Interviewer: The most distinctive feature of this site is a tryptophan on a helix of the target, with lysines, asparagines and a histidine around it. The target is a CobQ/CobB/MinD/ParA nucleotide binding domain protein from Methanoperedens, and the binder is a 63-residue miniprotein.

Target sequence: MKILVTSLSGGTGKTTLAYNMAKRLSKAFFIDLTSNRHASVIFNTPMTGAGYQTFQAGHKHINELIIKSENISFLPRGPDGEIKHESLKDILGIDGFDAAIVDLQCSSIQEVLKVSSFFDVVVVPLRCDPSVKAEVWLLNTLKDNTAARIVPVILRNKPLDSKISIATKIDEGKIRKHLPVKQVFTLEYDPAVHDRTWQNLIADGNYSKVMASMIKYLHESKNGH

Starting binder: SRRRRRRRLRRMARIIREVRREAKRDPDIDFDDPFWEMLDLAGADPESQAAMSQFLKLEAAAQ

What does the binder do at that tryptophan?

Designer: Nothing here has been tested at the bench: the structures and the effects on binding are all a model's predictions. In the starting model, the target's tryptophan, W137, meets two binder helices. From helix 2, L39 packs on it; from helix 3, Q49 hydrogen-bonds to it, and M52, S53 and L56 lie against it. Around that center, binder D32 and E59 form salt bridges with target K133, F35 packs on K133, and W36 covers V136, K174, I175 and H178. Helix 1 has no steady contact with the target.

Interviewer: Start with helix 2. Does F35Y+W36Y strengthen or weaken the complex with the target?

Designer: Weakens it, and by a wide margin, in the prediction. The template stays as it is. F35 sits over K133 and W36 over V136, K174, I175 and H178; with two tyrosines there, the model no longer settles on a binding pose. One likely reason is size: tyrosine is smaller than tryptophan and covers less at position 36.

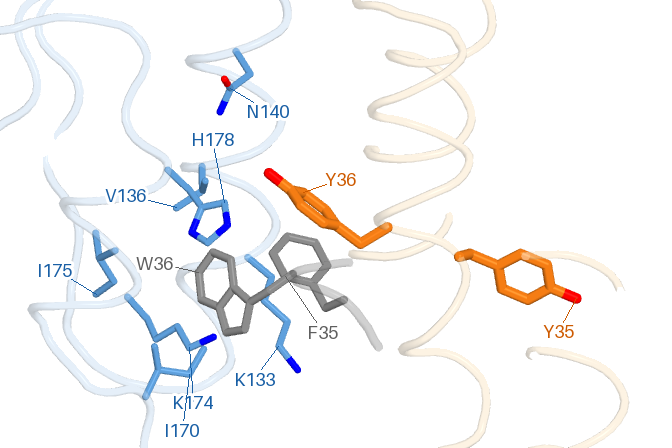
Close-up of F35Y and W36Y laid onto the earlier design's pose, with old side chains gray, new ones orange, and target residues including K133, V136, K174 and H178 blue. These views use one predicted model apiece and draw its polar contacts as dashes; the text goes by what most predictions agree on, which may be fewer bonds.

Interviewer: Now helix 3. Describe the binding consequence of the Q49F+E59D variant.

Designer: Decline, and a large one as predicted, so the template is unchanged. Q49 hydrogen-bonds to W137 and packs on it, while E59 pairs with K133. The variant has no reliable pose. Phenylalanine gives up the hydrogen bond but could still pack on a tryptophan, and aspartate keeps the negative charge, so the contacts alone don't explain the size of the drop.

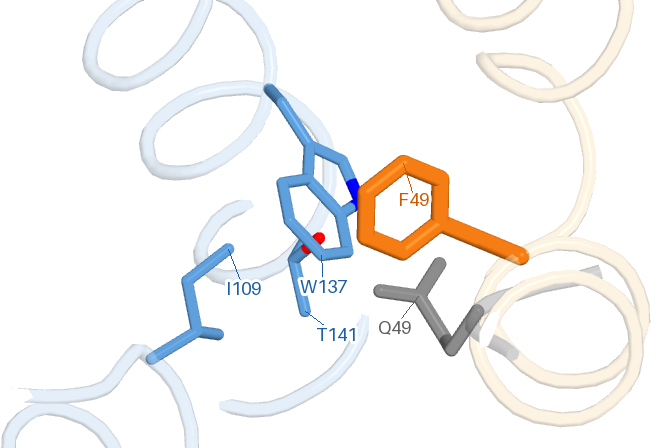
Close-up of Q49F laid onto the earlier design's pose, near target residues I109, W137 and T141.

Interviewer: Keep E59 and change a neighbor instead. Does Q49F+K57A compromise recognition of the target?

Designer: Yes, recognition is predicted to be badly compromised, and the template stands. K57 is on helix 3 but has no steady contact with the target, so losing its side chain removes nothing obvious from the interface. Again the binder can't be placed with confidence, and the contacts don't say why.

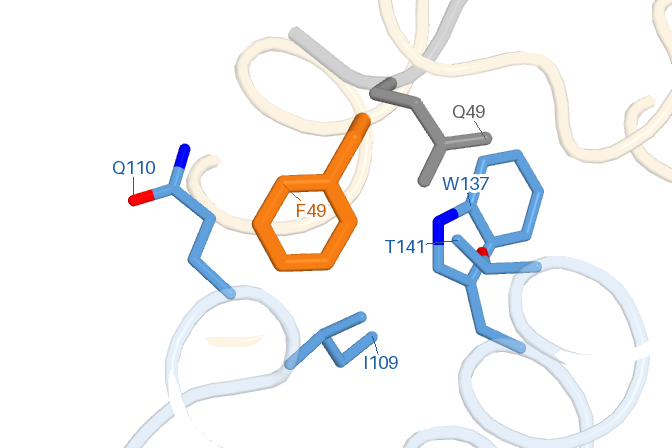
Close-up of Q49F, near target residues I109, Q110, W137 and T141.

Interviewer: Tell me whether R5A+Q49F+E59D affects how the binder binds the target.

Designer: It seems to: binding weakens greatly in the prediction, and nothing is carried forward. R5 is on helix 1, away from the target, so R5A costs no visible contact. The other two mutations touch the W137 and K133 contacts, but with no dependable pose, the loss can't be assigned to either.

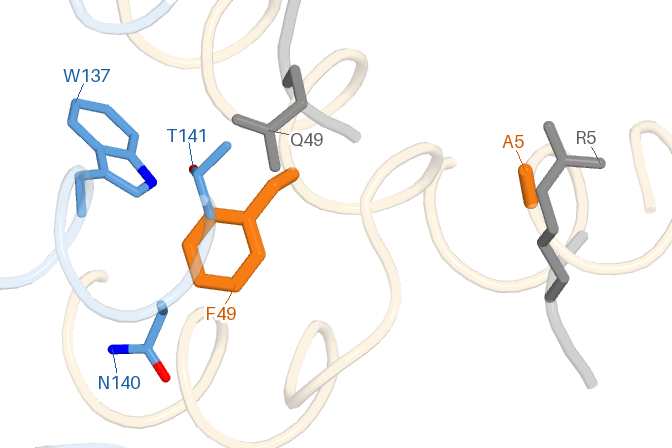
Close-up of the variant with Q49F and R5A, near target residues W137, N140 and T141.

Interviewer: Does D32Y+W36F+E59H strengthen or weaken the complex with the target?

Designer: Weakens it, plainly, by the model's estimate; the template stays. D32 and E59 both form salt bridges with K133, and W36 packs on the patch around K174 and H178. The variant's pose is uncertain. The likely problem is charge: tyrosine and histidine don't supply the negative charge that K133 has been paired with.

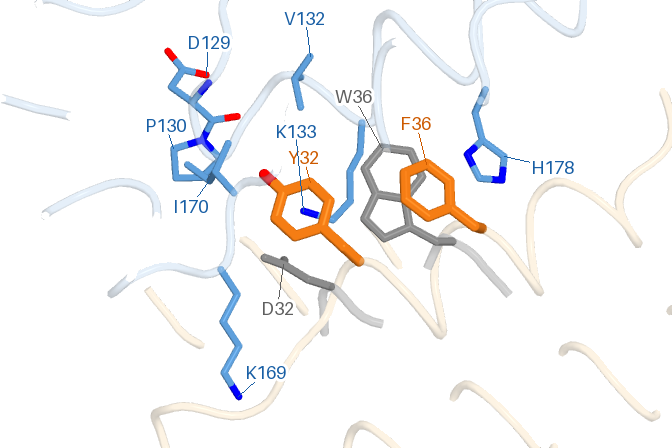
Close-up of D32Y and W36F, near target residues including P130, K133, I170 and H178.

Interviewer: Describe the binding consequence of the L39A+Q49I variant.

Designer: Decline, a steep one in the prediction, and the template holds. L39 packs on W137, N140 and H178, next to Q49's contacts with W137. The model finds no convincing pose for the pair. Alanine is much smaller than leucine, so it probably leaves part of W137 uncovered, though isoleucine at 49 may share the blame.

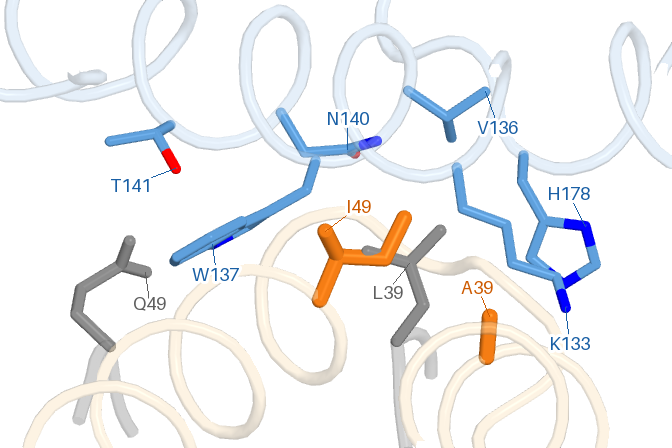
Close-up of L39A and Q49I laid onto the earlier design's pose, near target residues including W137, N140, T141 and H178.

Interviewer: Does R5A+D33E+Q49F compromise recognition of the target?

Designer: No, recognition is predicted to improve, and all three mutations enter the template. D33 on helix 2 comes only near K174; E33 forms a salt bridge with it, probably because glutamate is longer. F49 gives up the hydrogen bond to W137 but packs on I109, Q110, W137 and T141. A5 still touches nothing. Q49F has been in three losing rounds, so its company matters, and this round doesn't isolate any one mutation.

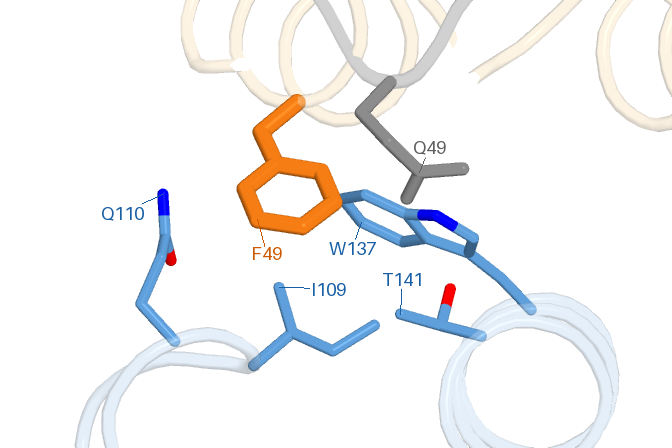
Close-up of Q49F, near target residues I109, Q110, W137 and T141.

Interviewer: With that as the template, tell me whether A44I+M52V affects how the binder binds the target.

Designer: It seems to: binding weakens sharply in the model, so neither mutation is kept. A44 is in the loop between helices 2 and 3, just within reach of N145, and M52 packs on W137. The variant gives no trustworthy pose. Valine is shorter than methionine and may cover less of the tryptophan, but the two changes aren't separated.

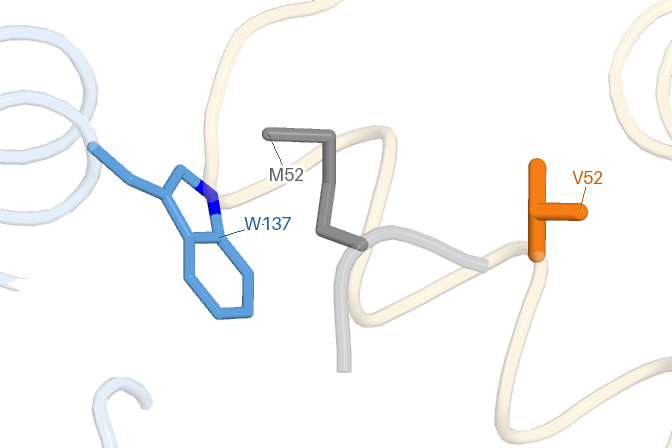
Close-up of M52V laid onto the earlier design's pose, near target residue W137.

Interviewer: Does F35D+L56V strengthen or weaken the complex with the target?

Designer: Weakens it, heavily, according to the prediction; the template is unchanged. F35 packs on K133, and L56 packs on K133, A134 and W137. The modelled pose falls apart. Aspartate could suit a lysine by charge, so the likelier cost is lost hydrophobic surface at both positions.

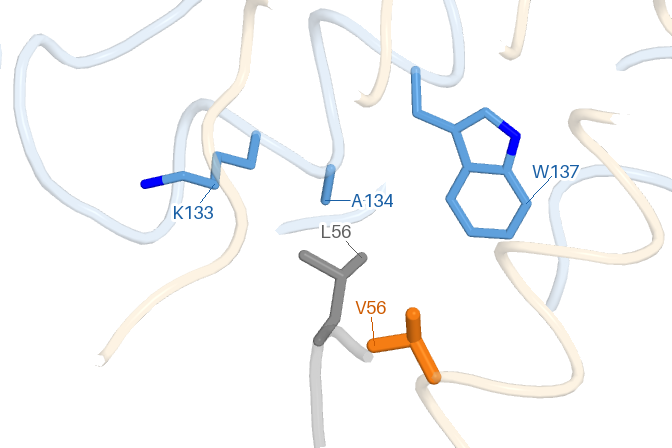
Close-up of L56V laid onto the earlier design's pose, near target residues K133, A134 and W137.

Interviewer: Describe the binding consequence of the L39H+E59S variant.

Designer: Decline, predicted to be large, and the template stays. H39 keeps L39's packing on W137 and N140. E59, though, packs on K133 and forms a salt bridge with it, while S59 only comes near. The E33 salt bridge with K174 goes too, though F49 adds packing on L113. The lost charge pairing is the likeliest cause.

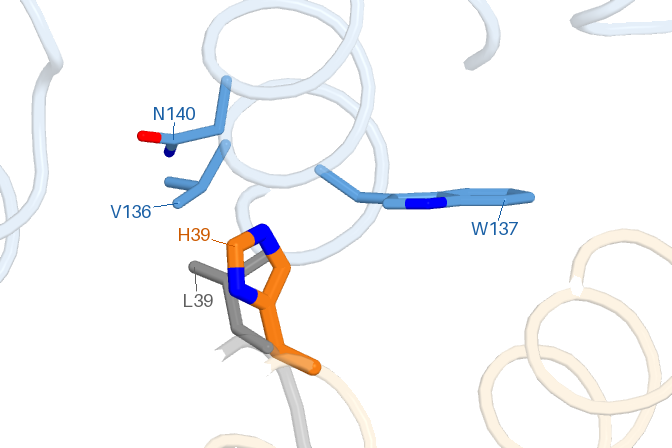
Close-up of L39H, near target residues V136, W137 and N140.

Interviewer: Does I16V+S53E compromise recognition of the target?

Designer: No, recognition improves in the prediction, and both mutations join the template. Position 16 is on helix 1 and has no steady contact before or after. S53 on helix 3 only grazes W137, while E53 packs on it, plausibly because the longer side chain covers more of the ring.

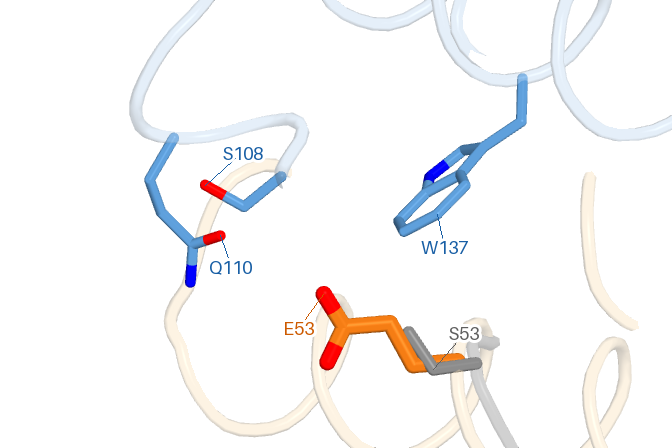
Close-up of S53E, near target residues S108, Q110 and W137.

Interviewer: Tell me whether F49Y+E53K affects how the binder binds the target.

Designer: It seems to: binding is predicted to weaken greatly, so the template keeps F49 and E53. F49 packs on I109, Q110, L113, W137 and T141, and E53 on W137. The variant has no firm pose. Tyrosine's hydroxyl may sit poorly near I109 and L113, but the lysine reverses a charge at the same time, so the cause stays open.

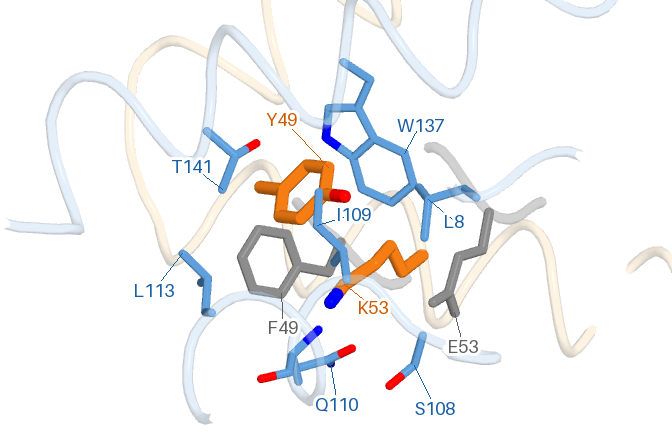
Close-up of F49Y and E53K laid onto the earlier design's pose, near target residues including I109, Q110, L113, W137 and T141.

Interviewer: Does F49H+L56M+E59I strengthen or weaken the complex with the target?

Designer: Weakens it, clearly, in the prediction; the template stands. H49 keeps W137 and T141 but loses I109, Q110 and L113. M56 loses A134, and I59 gives up the salt bridge with K133. D32, F35 and W36 gain some packing on I170, V136 and I175, while L39 loses N140 and E53 loses W137. Losing the charge pair with K133 probably hurts, but three changes came together.

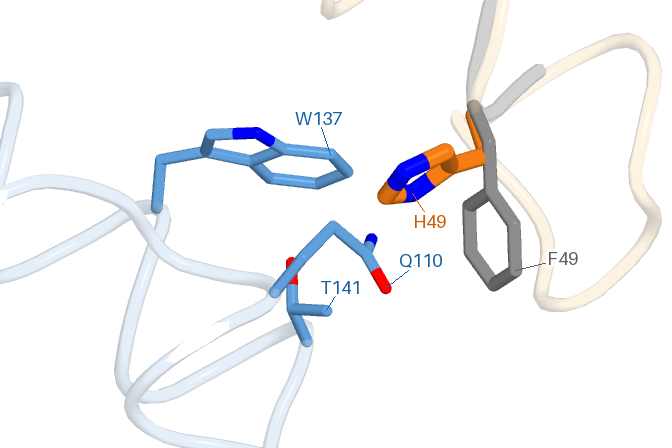
Close-up of F49H, with the old binder laid onto the new pose, near target residues Q110, W137 and T141.

Interviewer: Describe the binding consequence of the F31L+A44S+Q63H variant.

Designer: None, or close to it, by prediction, so the template isn't replaced. L31, like F31, only skims K133. S44 gains a hydrogen bond to N145, which alanine's side chain can't make, and H63, near the binder's end, comes close to P130. These look like edge contacts that add little here, or gains that something else cancels.

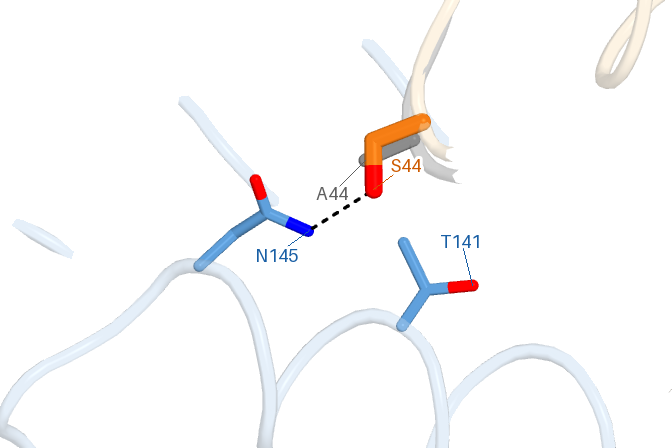
Close-up of A44S, near target residues T141 and N145.

Interviewer: Does L39F+E59R compromise recognition of the target?

Designer: Yes, recognition is predicted to be severely compromised, and the template remains. F39 packs on V136, W137 and N140 but loses H178. R59 packs on P130 and hydrogen-bonds to its backbone, yet puts a positive charge close to K133 where E59 had a salt bridge. E53 gains a hydrogen bond to the backbone of I109, but E33 loses its salt bridge with K174. Repulsion between R59 and K133 is a likely reason.

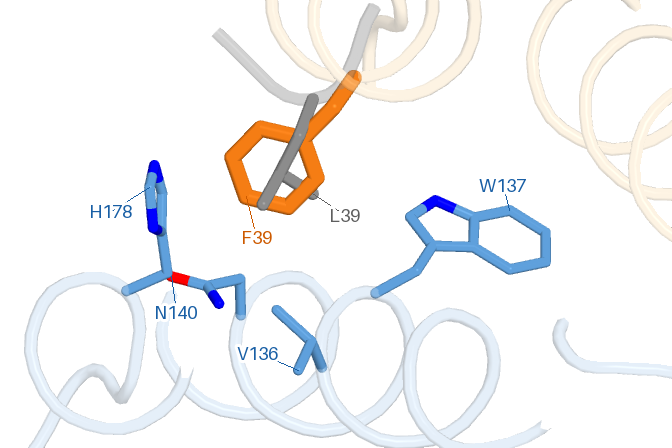
Close-up of L39F, near target residues V136, W137, N140 and H178.

Interviewer: Tell me whether A44S+E59D affects how the binder binds the target.

Designer: It seems to: binding improves in the model, and both mutations go into the template. S44 hydrogen-bonds to N145. D59 keeps E59's packing and salt bridge with K133, and F35 now also packs on V136. The retained negative charge may be why aspartate is tolerated. A44S made no difference in its earlier company, and E59D was in two losing rounds, so the gain may belong to the combination.

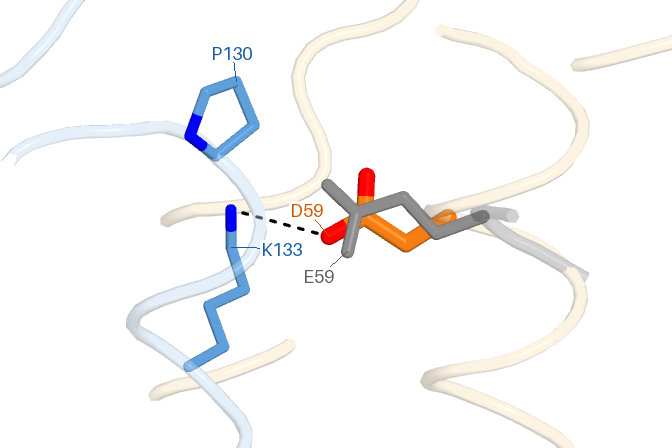
Close-up of E59D, near target residues P130 and K133.

Interviewer: Does W36Q+L56M+D59L strengthen or weaken the complex with the target?

Designer: Weakens it, by a large predicted margin, and the template is kept. W36 packs on K174 and H178; Q36 has only a hydrogen bond to H178. M56 loses A134, and L59 still packs on K133 but can't form a salt bridge. The whole pose shifts: D32 and E33 lose their salt bridges, F49 loses L113, and F35 moves onto H178. Lost charge pairing probably accounts for much of it.

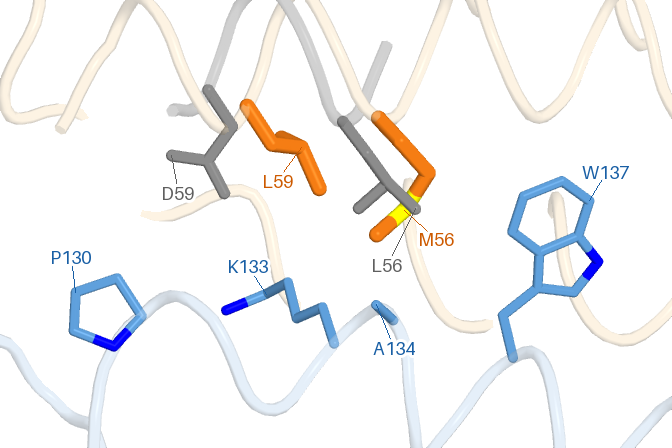
Close-up of L56M and D59L, near target residues P130, K133, A134 and W137.

Interviewer: Describe the binding consequence of the F35I+S44G variant.

Designer: Decline, a big one in the prediction, so the template keeps both residues. F35 packs on K133 and V136, and S44 hydrogen-bonds to N145. The variant can't be placed reliably. Glycine has no side chain to make that bond, which may contribute, but the share due to isoleucine is unknown.

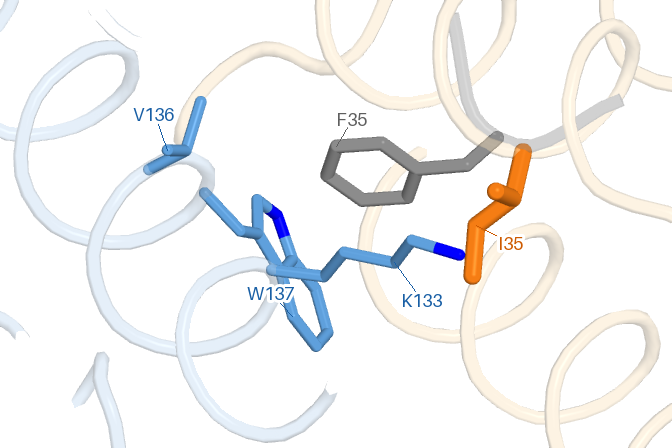
Close-up of F35I, near target residues K133, V136 and W137.

Interviewer: Which design is the overall best, then?

Designer: The template from the A44S+E59D round. It carries R5A, I16V, D33E, A44S, Q49F, S53E and E59D, and it is predicted to bind far better than the starting design, with a confident modelled interface.

Final binder: SRRRARRRLRRMARIVREVRREAKRDPDIDFDEPFWEMLDLAGSDPESFAAMEQFLKLDAAAQ

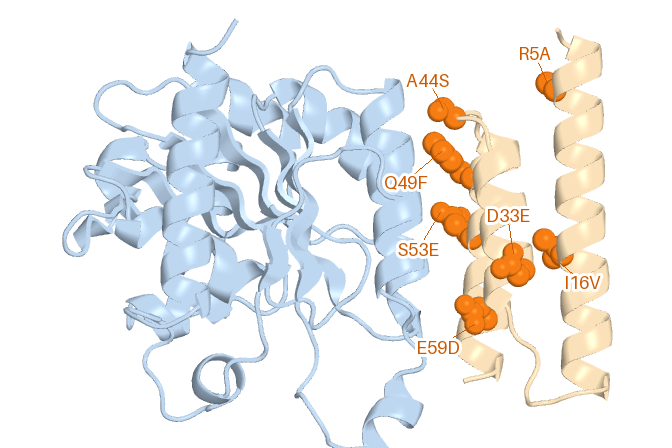
The whole final complex, with the target pale blue, the binder pale orange, and the side chains that differ from the start as orange spheres.

Interviewer: What does this target want from a binder?

Designer: The predictions favor covering W137 with hydrophobic side chains and ringing it with negative charge. L39, F49, M52 and L56 do the covering, helped by E53. Alanine, histidine and phenylalanine at 39, valine at 52, and valine or methionine at 56 all appear only in losing combinations. At 49, phenylalanine succeeds in the right company, while tyrosine, histidine and isoleucine don't succeed in the combinations tried.

Beside that core, the predictions favor F35 over K133 and V136, and the large tryptophan W36 over K174 and H178. No replacement at either position is in a winning round.

For charge, they favor acids at 32 and 59 facing K133, and a glutamate at 33 reaching K174. At 59, every uncharged or basic replacement is in a losing round; arginine, with its like charge, looks especially unsuitable. In the loop, a serine at 44 can hydrogen-bond to N145, though its own benefit is unproven.

Most of these mutations were tried in groups, so these are leanings about positions, not verdicts on single residues. Whether any of these designs really binds is unknown.